Fitting a nanobody to pGKl-2 protein 5

This site on the uncharacterized killer plasmid pGKl-2 protein 5 of Kluyveromyces lactis posed a mixed chemical problem. Exposed aromatic rings lay among lysines and a polar loop bearing an aspartate, so a binder had to cover greasy surface while accommodating both signs of charge. All structures and outcomes here were computed, and none was checked by experiment.

Target: MIYDKIDTKLIKLGKTNKFSGEEEKSITSLYYEDESFEFSFKNKYVKITKIETNAYGKKFVTIKSKLYADIVEKVAKELDAVSPILSDGSFRATINDATSFSKDVGEYSFYACVSLYFPSIYKDTEKTTLQVYLKEVVVTKIIKNNLEVEFDKLSLAI

Starting nanobody: QVQLQESGGGLVQPGGSLRLSCAASGFTDFPHYDYWVRQAPEKGLEWVSTISDGDRDTYYADSVKGRFTVSRDNAKNTLYLQMNSLKPEDAAQYYCAKDPDPFSPDDFAYRGQGTQVTVSS

Computed backbone of the complex, before any changes:
């Protein structure tokens, strides 16, 4: 796990796998100094509105965080990839079976400390795309309704 | 090389069953999602089913829900589609697909040659 900052000189490319019959398309593994490329900020959390699912069952989250967005953009630039940052300054991170959650969040909004995983880049004739996954989600608070959010704000004011 | 090979198609009567297989190589080193898609003559690709890389989550198109089951044998690196209660509208070329770009709108670009399923009385 890499914390707080990245030295882009330590990003290494691993094995490239080309697709049968589509020689101009490939996936290349990523590492950080021969280790899994996993990143987090110590003692920082993000708000996640919900776990989202696309039309084909792929799960992801949208993260709006300047700190994490700057890291993701820095990694993408080093790899000559298309910026993963959306027009509102957010980015998406994929959830898979290896993604660990400290609590079941259901369909609620929540705050969490997160770690990112950069397993690979995808390349075709037009672009390089960075794969961004959630690795670990330590849930710090679940937001269940407007009343709970309002009580939390009053508690903080006191 | 990434290589996908579908098999198990054939001719079956309505109400019958088939089990499709997809042998895969070259994807063991990446997180990814696996898909079954199908194409009837003169129609576009239709999504059928999704399974996550750890087999935790499965998803189905409404048209096949309750009749089809997707699964994977990781020891054989093989994806399966169990198709029960087959209908004439299920007749199509069936493909397995892998998603090398989890945010691409073209989630089905990487598929094998397919296997034909024919349902006739």
């Amino acid at each position: 796990m890499i914390y707080d900052k990245i030295d882009t000189k330590l990003i290494k490319l691993g094995k490239t796998n080309k697709f049968s019959g589509e020689e101009e398309k490939s996936i290349t593994s990523l590492y950080y100094e021969d280790e899994s490329f996993e990143f987090s900020f110590k003692n920082k959390y993000v708000k996640i509105t919900k776990i989202e699912t696309n039309a084909y069952g792929k799960k992801f989250v949208t993260i709006k965080s300047k700190l994490y967005a700057d890291i993701v953009e820095k990694v993408a630039k080093e790899l000559d990839a298309v910026s993963p940052i959306l027009s509102d300054g957010s980015f998406r991170a994929t959830i898979n079976d290896a993604t660990s959650f400290s609590k079941d969040v259901g369909e609620y909004s929540f705050y969490a400390c997160v770690s990112l995983y950069f397993p690979s880049i995808y390349k075709d004739t037009e672009k390089t795309t960075l794969q961004v996954y959630l690795k670990e989600v330590v849930v710090t608070k679940i937001i269940k309704n407007n009343l709970e959010v309002e009580f939390d704000k009053l508690s903080l004011a006191i | 090389q990434v290589q996908l090979q579908e098999s198990g198609g054939g001719l079956v009567q309505p109400g019958g069953s088939l089990r499709l297989s997809c042998a895969a190589s070259g994807f063991t080193d990446f997180p990814h999602y696996d898909y079954w898609v199908r194409q009837a003559p003169e129609k576009g690709l239709e999504w059928v089913s999704t399974i996550s890389d750890g087999d935790r989550d499965t998803y189905y198109a409404d048209s096949v829900k309750g009749r089809f089951t997707v699964s994977r044998d990781n020891a054989k690196n093989t994806l399966y589609l169990q198709m029960n209660s087959l209908k004439p509208e299920d007749a199509a070329q069936y493909y397995c697909a892998k998603d090398p770009d989890p945010f691409s709108p073209d989630d089905f670009a990487y598929r094998g040659q397919g296997t034909q399923v024919t349902v006739s009385s």

Numbering is sequential along each chain and follows no antibody scheme. Residues are the nanobody's unless marked as the target's.

The first mutant combined p.Asp55Tyr and p.Tyr59Leu in CDR2 with p.Asp107Met in CDR3, and came out ahead in the prediction. Position 55 kept its backbone hydrogen bond to target Asp97, and position 59 still rested on target Gly57. Met107 traded a salt bridge with target Lys58 for packing against target Tyr56. Shedding an acid near an acid and covering a ring may both have helped, though no change was isolated. All three entered the running best.

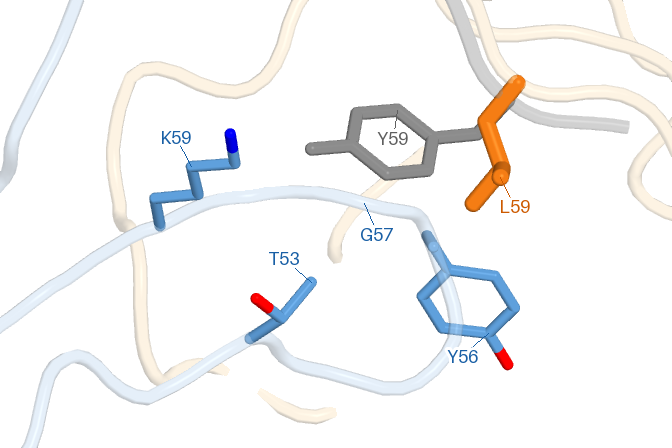
The p.Tyr59Leu change, old side chain gray and new one orange, with target Tyr56 and Gly57 in blue. Here and below, any dashes link polar atoms that lie close in one sampled model; the text counts only contacts that most of the models share.

With p.Phe30Ser and p.Pro31Ser in CDR1 and p.Ser52Thr in CDR2, the ranking stayed about level. Ser30 lost the ring's contacts with target Ile27 and Ser120, while Ser31 added a backbone hydrogen bond to target Asn96, and Thr52 kept the hydrogen bond to target Asp97 and added packing. Gains may have offset losses, and the changes were dropped.

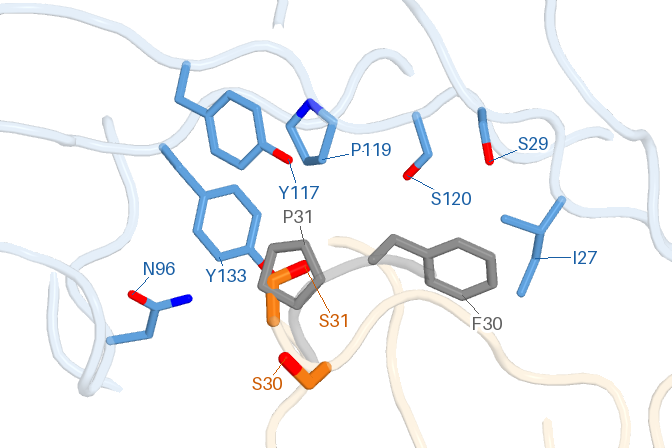
The p.Pro31Ser and p.Phe30Ser changes near target Ile27, Asn96, Ser120 and Tyr133.

In CDR2, p.Asp57Arg ranked lower. Asp57 had formed a salt bridge with target Lys59 while lying close to target Asp97. The mutant could not be placed reliably, so repulsion between arginine and that lysine remained only a plausible explanation.

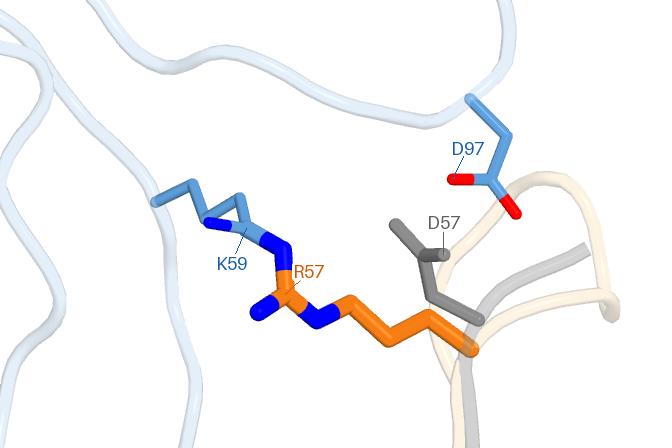
The p.Asp57Arg change beside target Lys59 and Asp97.

The CDR1 change p.Phe27Trp ranked higher and was kept. Phenylalanine had touched target Phe19, and tryptophan reached target Ile27 as well. The larger ring probably covered this hydrophobic patch more fully.

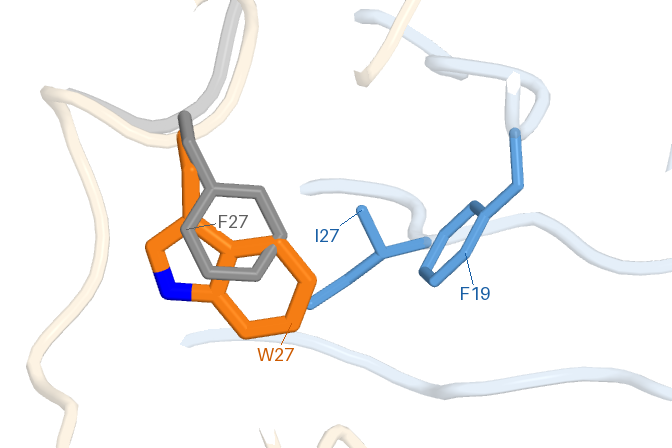
The p.Phe27Trp change with target Phe19 and Ile27.

Together, p.Pro100Trp, p.Phe108Leu and p.Tyr110Trp in CDR3 came out behind the running best. Trp100 added contact with target Ile27, but Leu108 gave up target Tyr56, and Trp110 lost the tyrosine's hydrogen bond to the backbone of target Ser20. The cost could not be assigned to any single change.

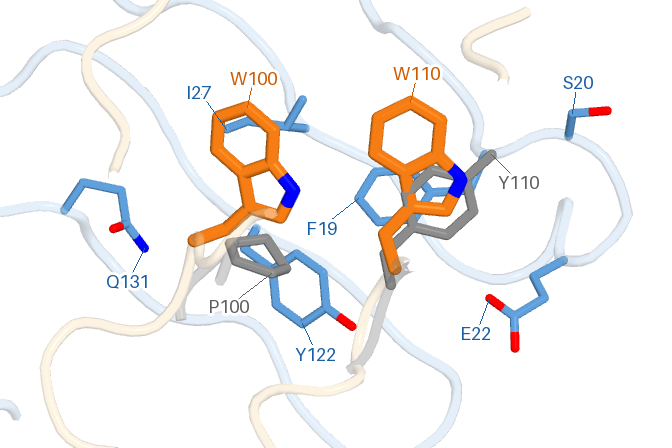
The p.Pro100Trp and p.Tyr110Trp changes among target Phe19, Ser20, Ile27 and Tyr122.

Reversing a CDR2 charge with p.Asp53Arg made little difference and was not retained. Aspartate had hydrogen-bonded to target Asn96 and the backbone of target Asp97, whereas arginine only grazed the latter, and the binder shifted. Relief of charge repulsion may have balanced the lost bonds.

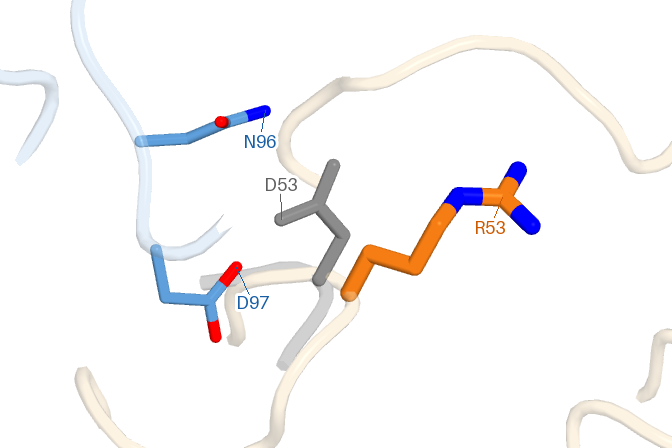
The p.Asp53Arg change next to target Asn96 and Asp97.

The CDR3 mutant p.Pro100Val roughly tied with the running best, which kept proline. Valine preserved the packing against target Phe19 and Tyr122 and the backbone hydrogen bond to target Gln131, suggesting that another compact, nonpolar residue could do the same job.

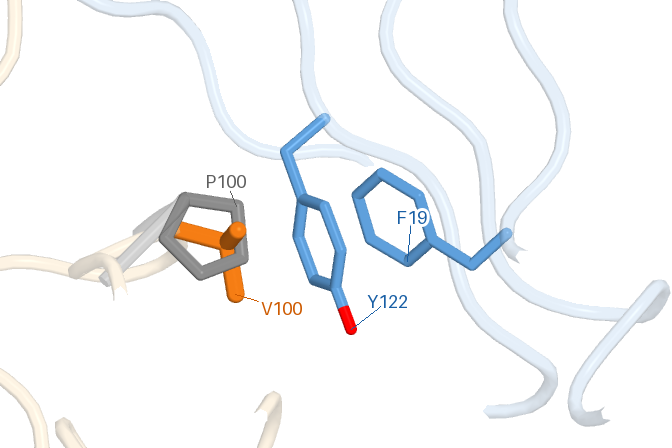
The p.Pro100Val change with target Phe19 and Tyr122.

Further along CDR3, p.Pro102Tyr ranked lower. Proline had only brushed the target, while tyrosine lay against target Lys58, Phe60, Arg92 and Thr94. However, Trp27 lost target Phe19, so making room for the new ring may have disturbed packing elsewhere.

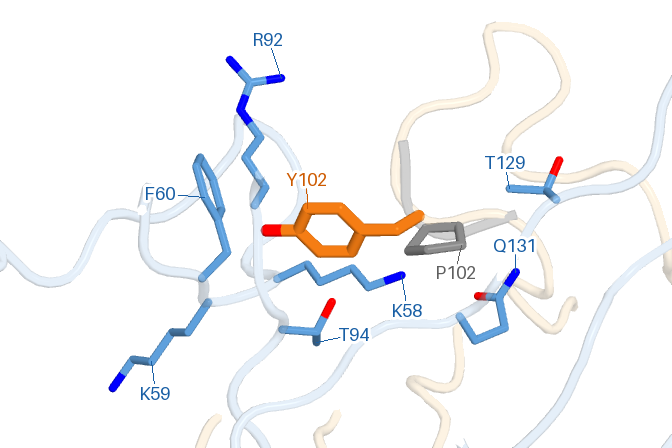
The p.Pro102Tyr change among target Lys58, Phe60, Arg92 and Thr94.

A mutant carrying p.Tyr33Ser and p.Tyr35Asp in CDR1 and p.Tyr110Gln in CDR3 fell far behind, with no dependable binding arrangement. Tyr33 had leaned on target Lys58 and hydrogen-bonded to the target backbone at Lys59 and Ile95. Tyr110 had covered target Phe19, while Tyr35 made only glancing contact. The replacements probably could not supply both packing and reach, but which loss mattered most was unresolved.

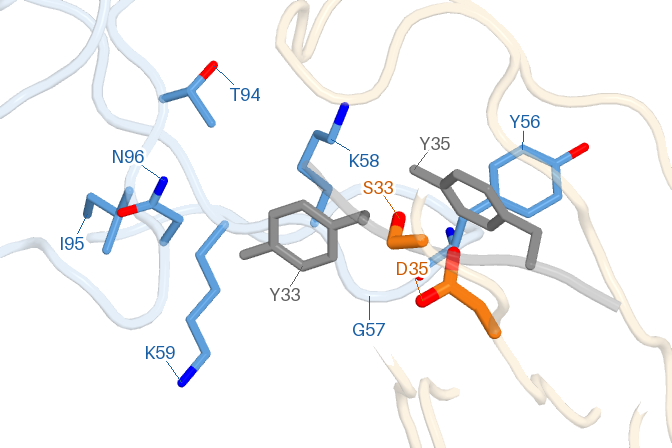
The p.Tyr33Ser and p.Tyr35Asp changes near target Tyr56, Lys58, Lys59 and Ile95.

The prediction put p.Pro100Tyr in CDR3 behind the running best. Tyrosine kept proline's contacts and added packing with target Ile27 and Gln131, but Trp27 lost target Phe19 and Ile27. The two binder rings seemed to compete for one patch, which would fit the tolerance of the smaller valine.

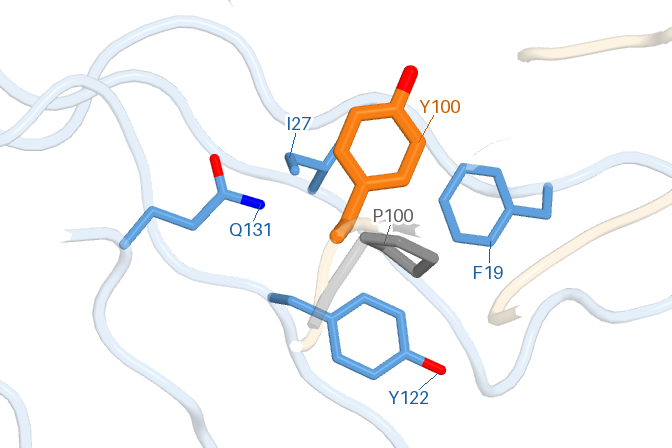
The p.Pro100Tyr change with target Phe19, Ile27, Tyr122 and Gln131.

On its own, p.Phe30Ser in CDR1 ranked lower. Packing against target Ile27, Ser29 and Ser120 gave way to hydrogen bonds with target Ser120 and Gln131, apparently a poor exchange for burying a ring. The earlier level result with Ser30 had involved two companion changes and predated Trp27, either of which could have masked the cost.

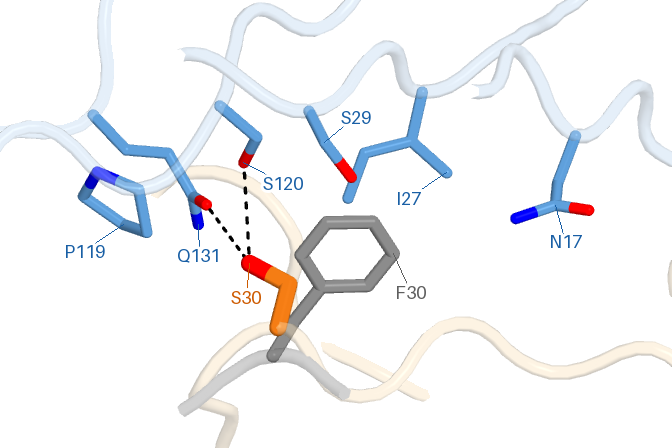
The p.Phe30Ser change near target Ile27, Ser29, Ser120 and Gln131.

Next, p.Arg56Gly in CDR2 came out far behind. Glycine kept the backbone hydrogen bond to target Asp97 but lost arginine's side-chain contacts there, and Asp53 lost its bonds to target Asn96 and Asp97. Removing a positive charge near that acid and loosening the binder loop may both have contributed.

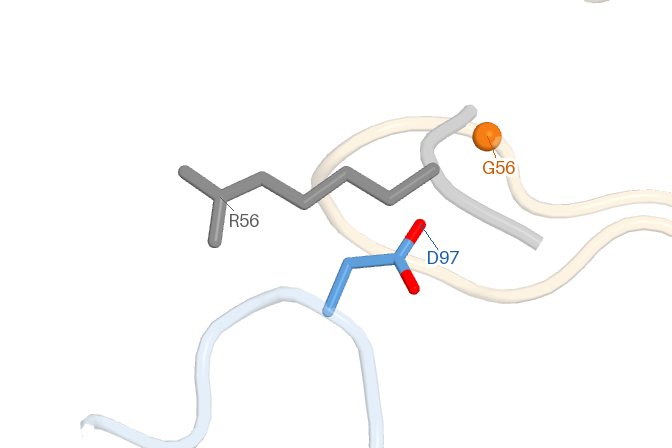
The p.Arg56Gly change at target Asp97, with the old binder laid onto the new pose.

Combining p.Tyr35Thr in CDR1 with p.Asp101Arg and p.Pro102Asp in CDR3 sent the ranking far lower and left no trustworthy model of the complex. Asp101 had made a salt bridge with target Lys127 and a hydrogen bond with target Thr129, whereas the other two residues had hardly met the target. The charge reversal was therefore a natural suspect, though never tested alone.

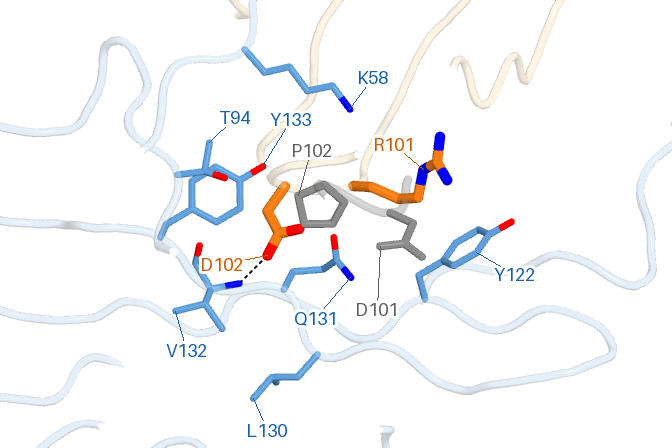
The p.Pro102Asp and p.Asp101Arg changes near target Lys58, Thr94, Tyr122 and Gln131.

The CDR2 mutant p.Asp57Trp came out ahead and became the running best. Tryptophan gave up the salt bridge and spread across target Lys59, Ile95, Asn96 and Asp97. A broad, neutral ring can lie along a lysine's carbon chain without repelling either charge, which may explain why it fared better than both aspartate and arginine.

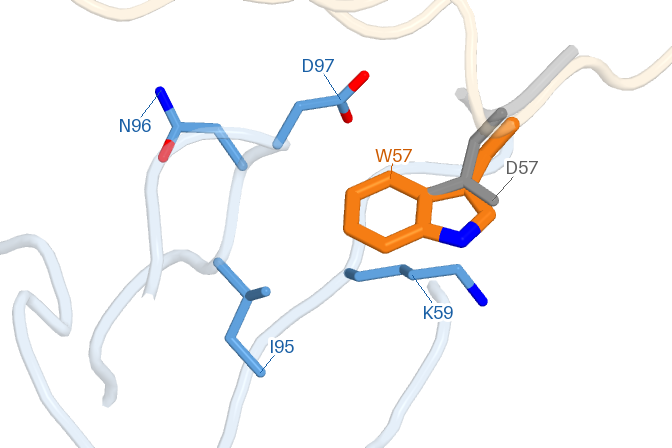
The p.Asp57Trp change with target Lys59, Ile95, Asn96 and Asp97.

Removing a CDR3 hydroxyl with p.Tyr110Phe left the ranking essentially unchanged, and tyrosine stayed. Phenylalanine kept contact with target Phe19 and also met target Lys25 and Tyr122. The hydroxyl appeared dispensable in this background.

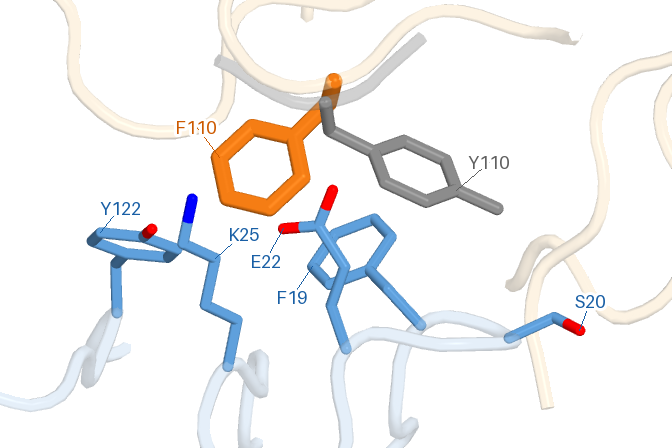
The p.Tyr110Phe change beside target Phe19, Lys25 and Tyr122.

With p.Ser52Arg in CDR2, the design ranked far lower. Serine had hydrogen-bonded to target Asp97, and no reliable placement emerged for the mutant. Since threonine had preserved that bond, arginine was probably too large for the space despite its complementary charge.

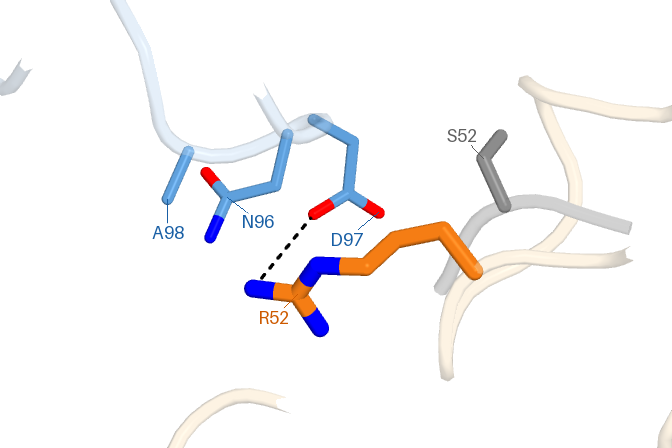
The p.Ser52Arg change near target Asn96, Asp97 and Ala98.

The best design overall carried p.Phe27Trp, p.Asp55Tyr, p.Asp57Trp, p.Tyr59Leu and p.Asp107Met. It ranked far higher than the start, with moderate confidence in its predicted interface.

Final nanobody: QVQLQESGGGLVQPGGSLRLSCAASGWTDFPHYDYWVRQAPEKGLEWVSTISDGYRWTLYADSVKGRFTVSRDNAKNTLYLQMNSLKPEDAAQYYCAKDPDPFSPDMFAYRGQGTQVTVSS

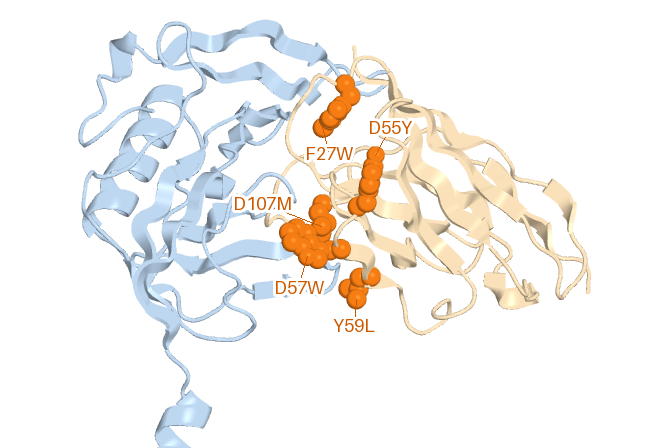
The final complex, target pale blue and binder pale orange, with side chains that differ from the start as orange spheres.

For this target, the predictions favored aromatic rings at binder positions 27 and 30 over the patch around target Phe19 and Ile27, with a compact residue at 100 and either tyrosine or phenylalanine at 110. Around target Asp97 they favored a small hydroxyl residue at 52, arginine at 56 and a broad, neutral ring at 57. The best model also set Tyr33 against target Lys58, Asp101 against target Lys127, and nonpolar residues at 59, 107 and 108 around target Tyr56, although those positions were only changed in groups. The predictions argued against arginine at 52 or 57, bulky rings at 100 or 102, and cutting back the side chains at 30 or 56. Extra local contacts were no guarantee of a gain, particularly when Trp27 lost its packing in return.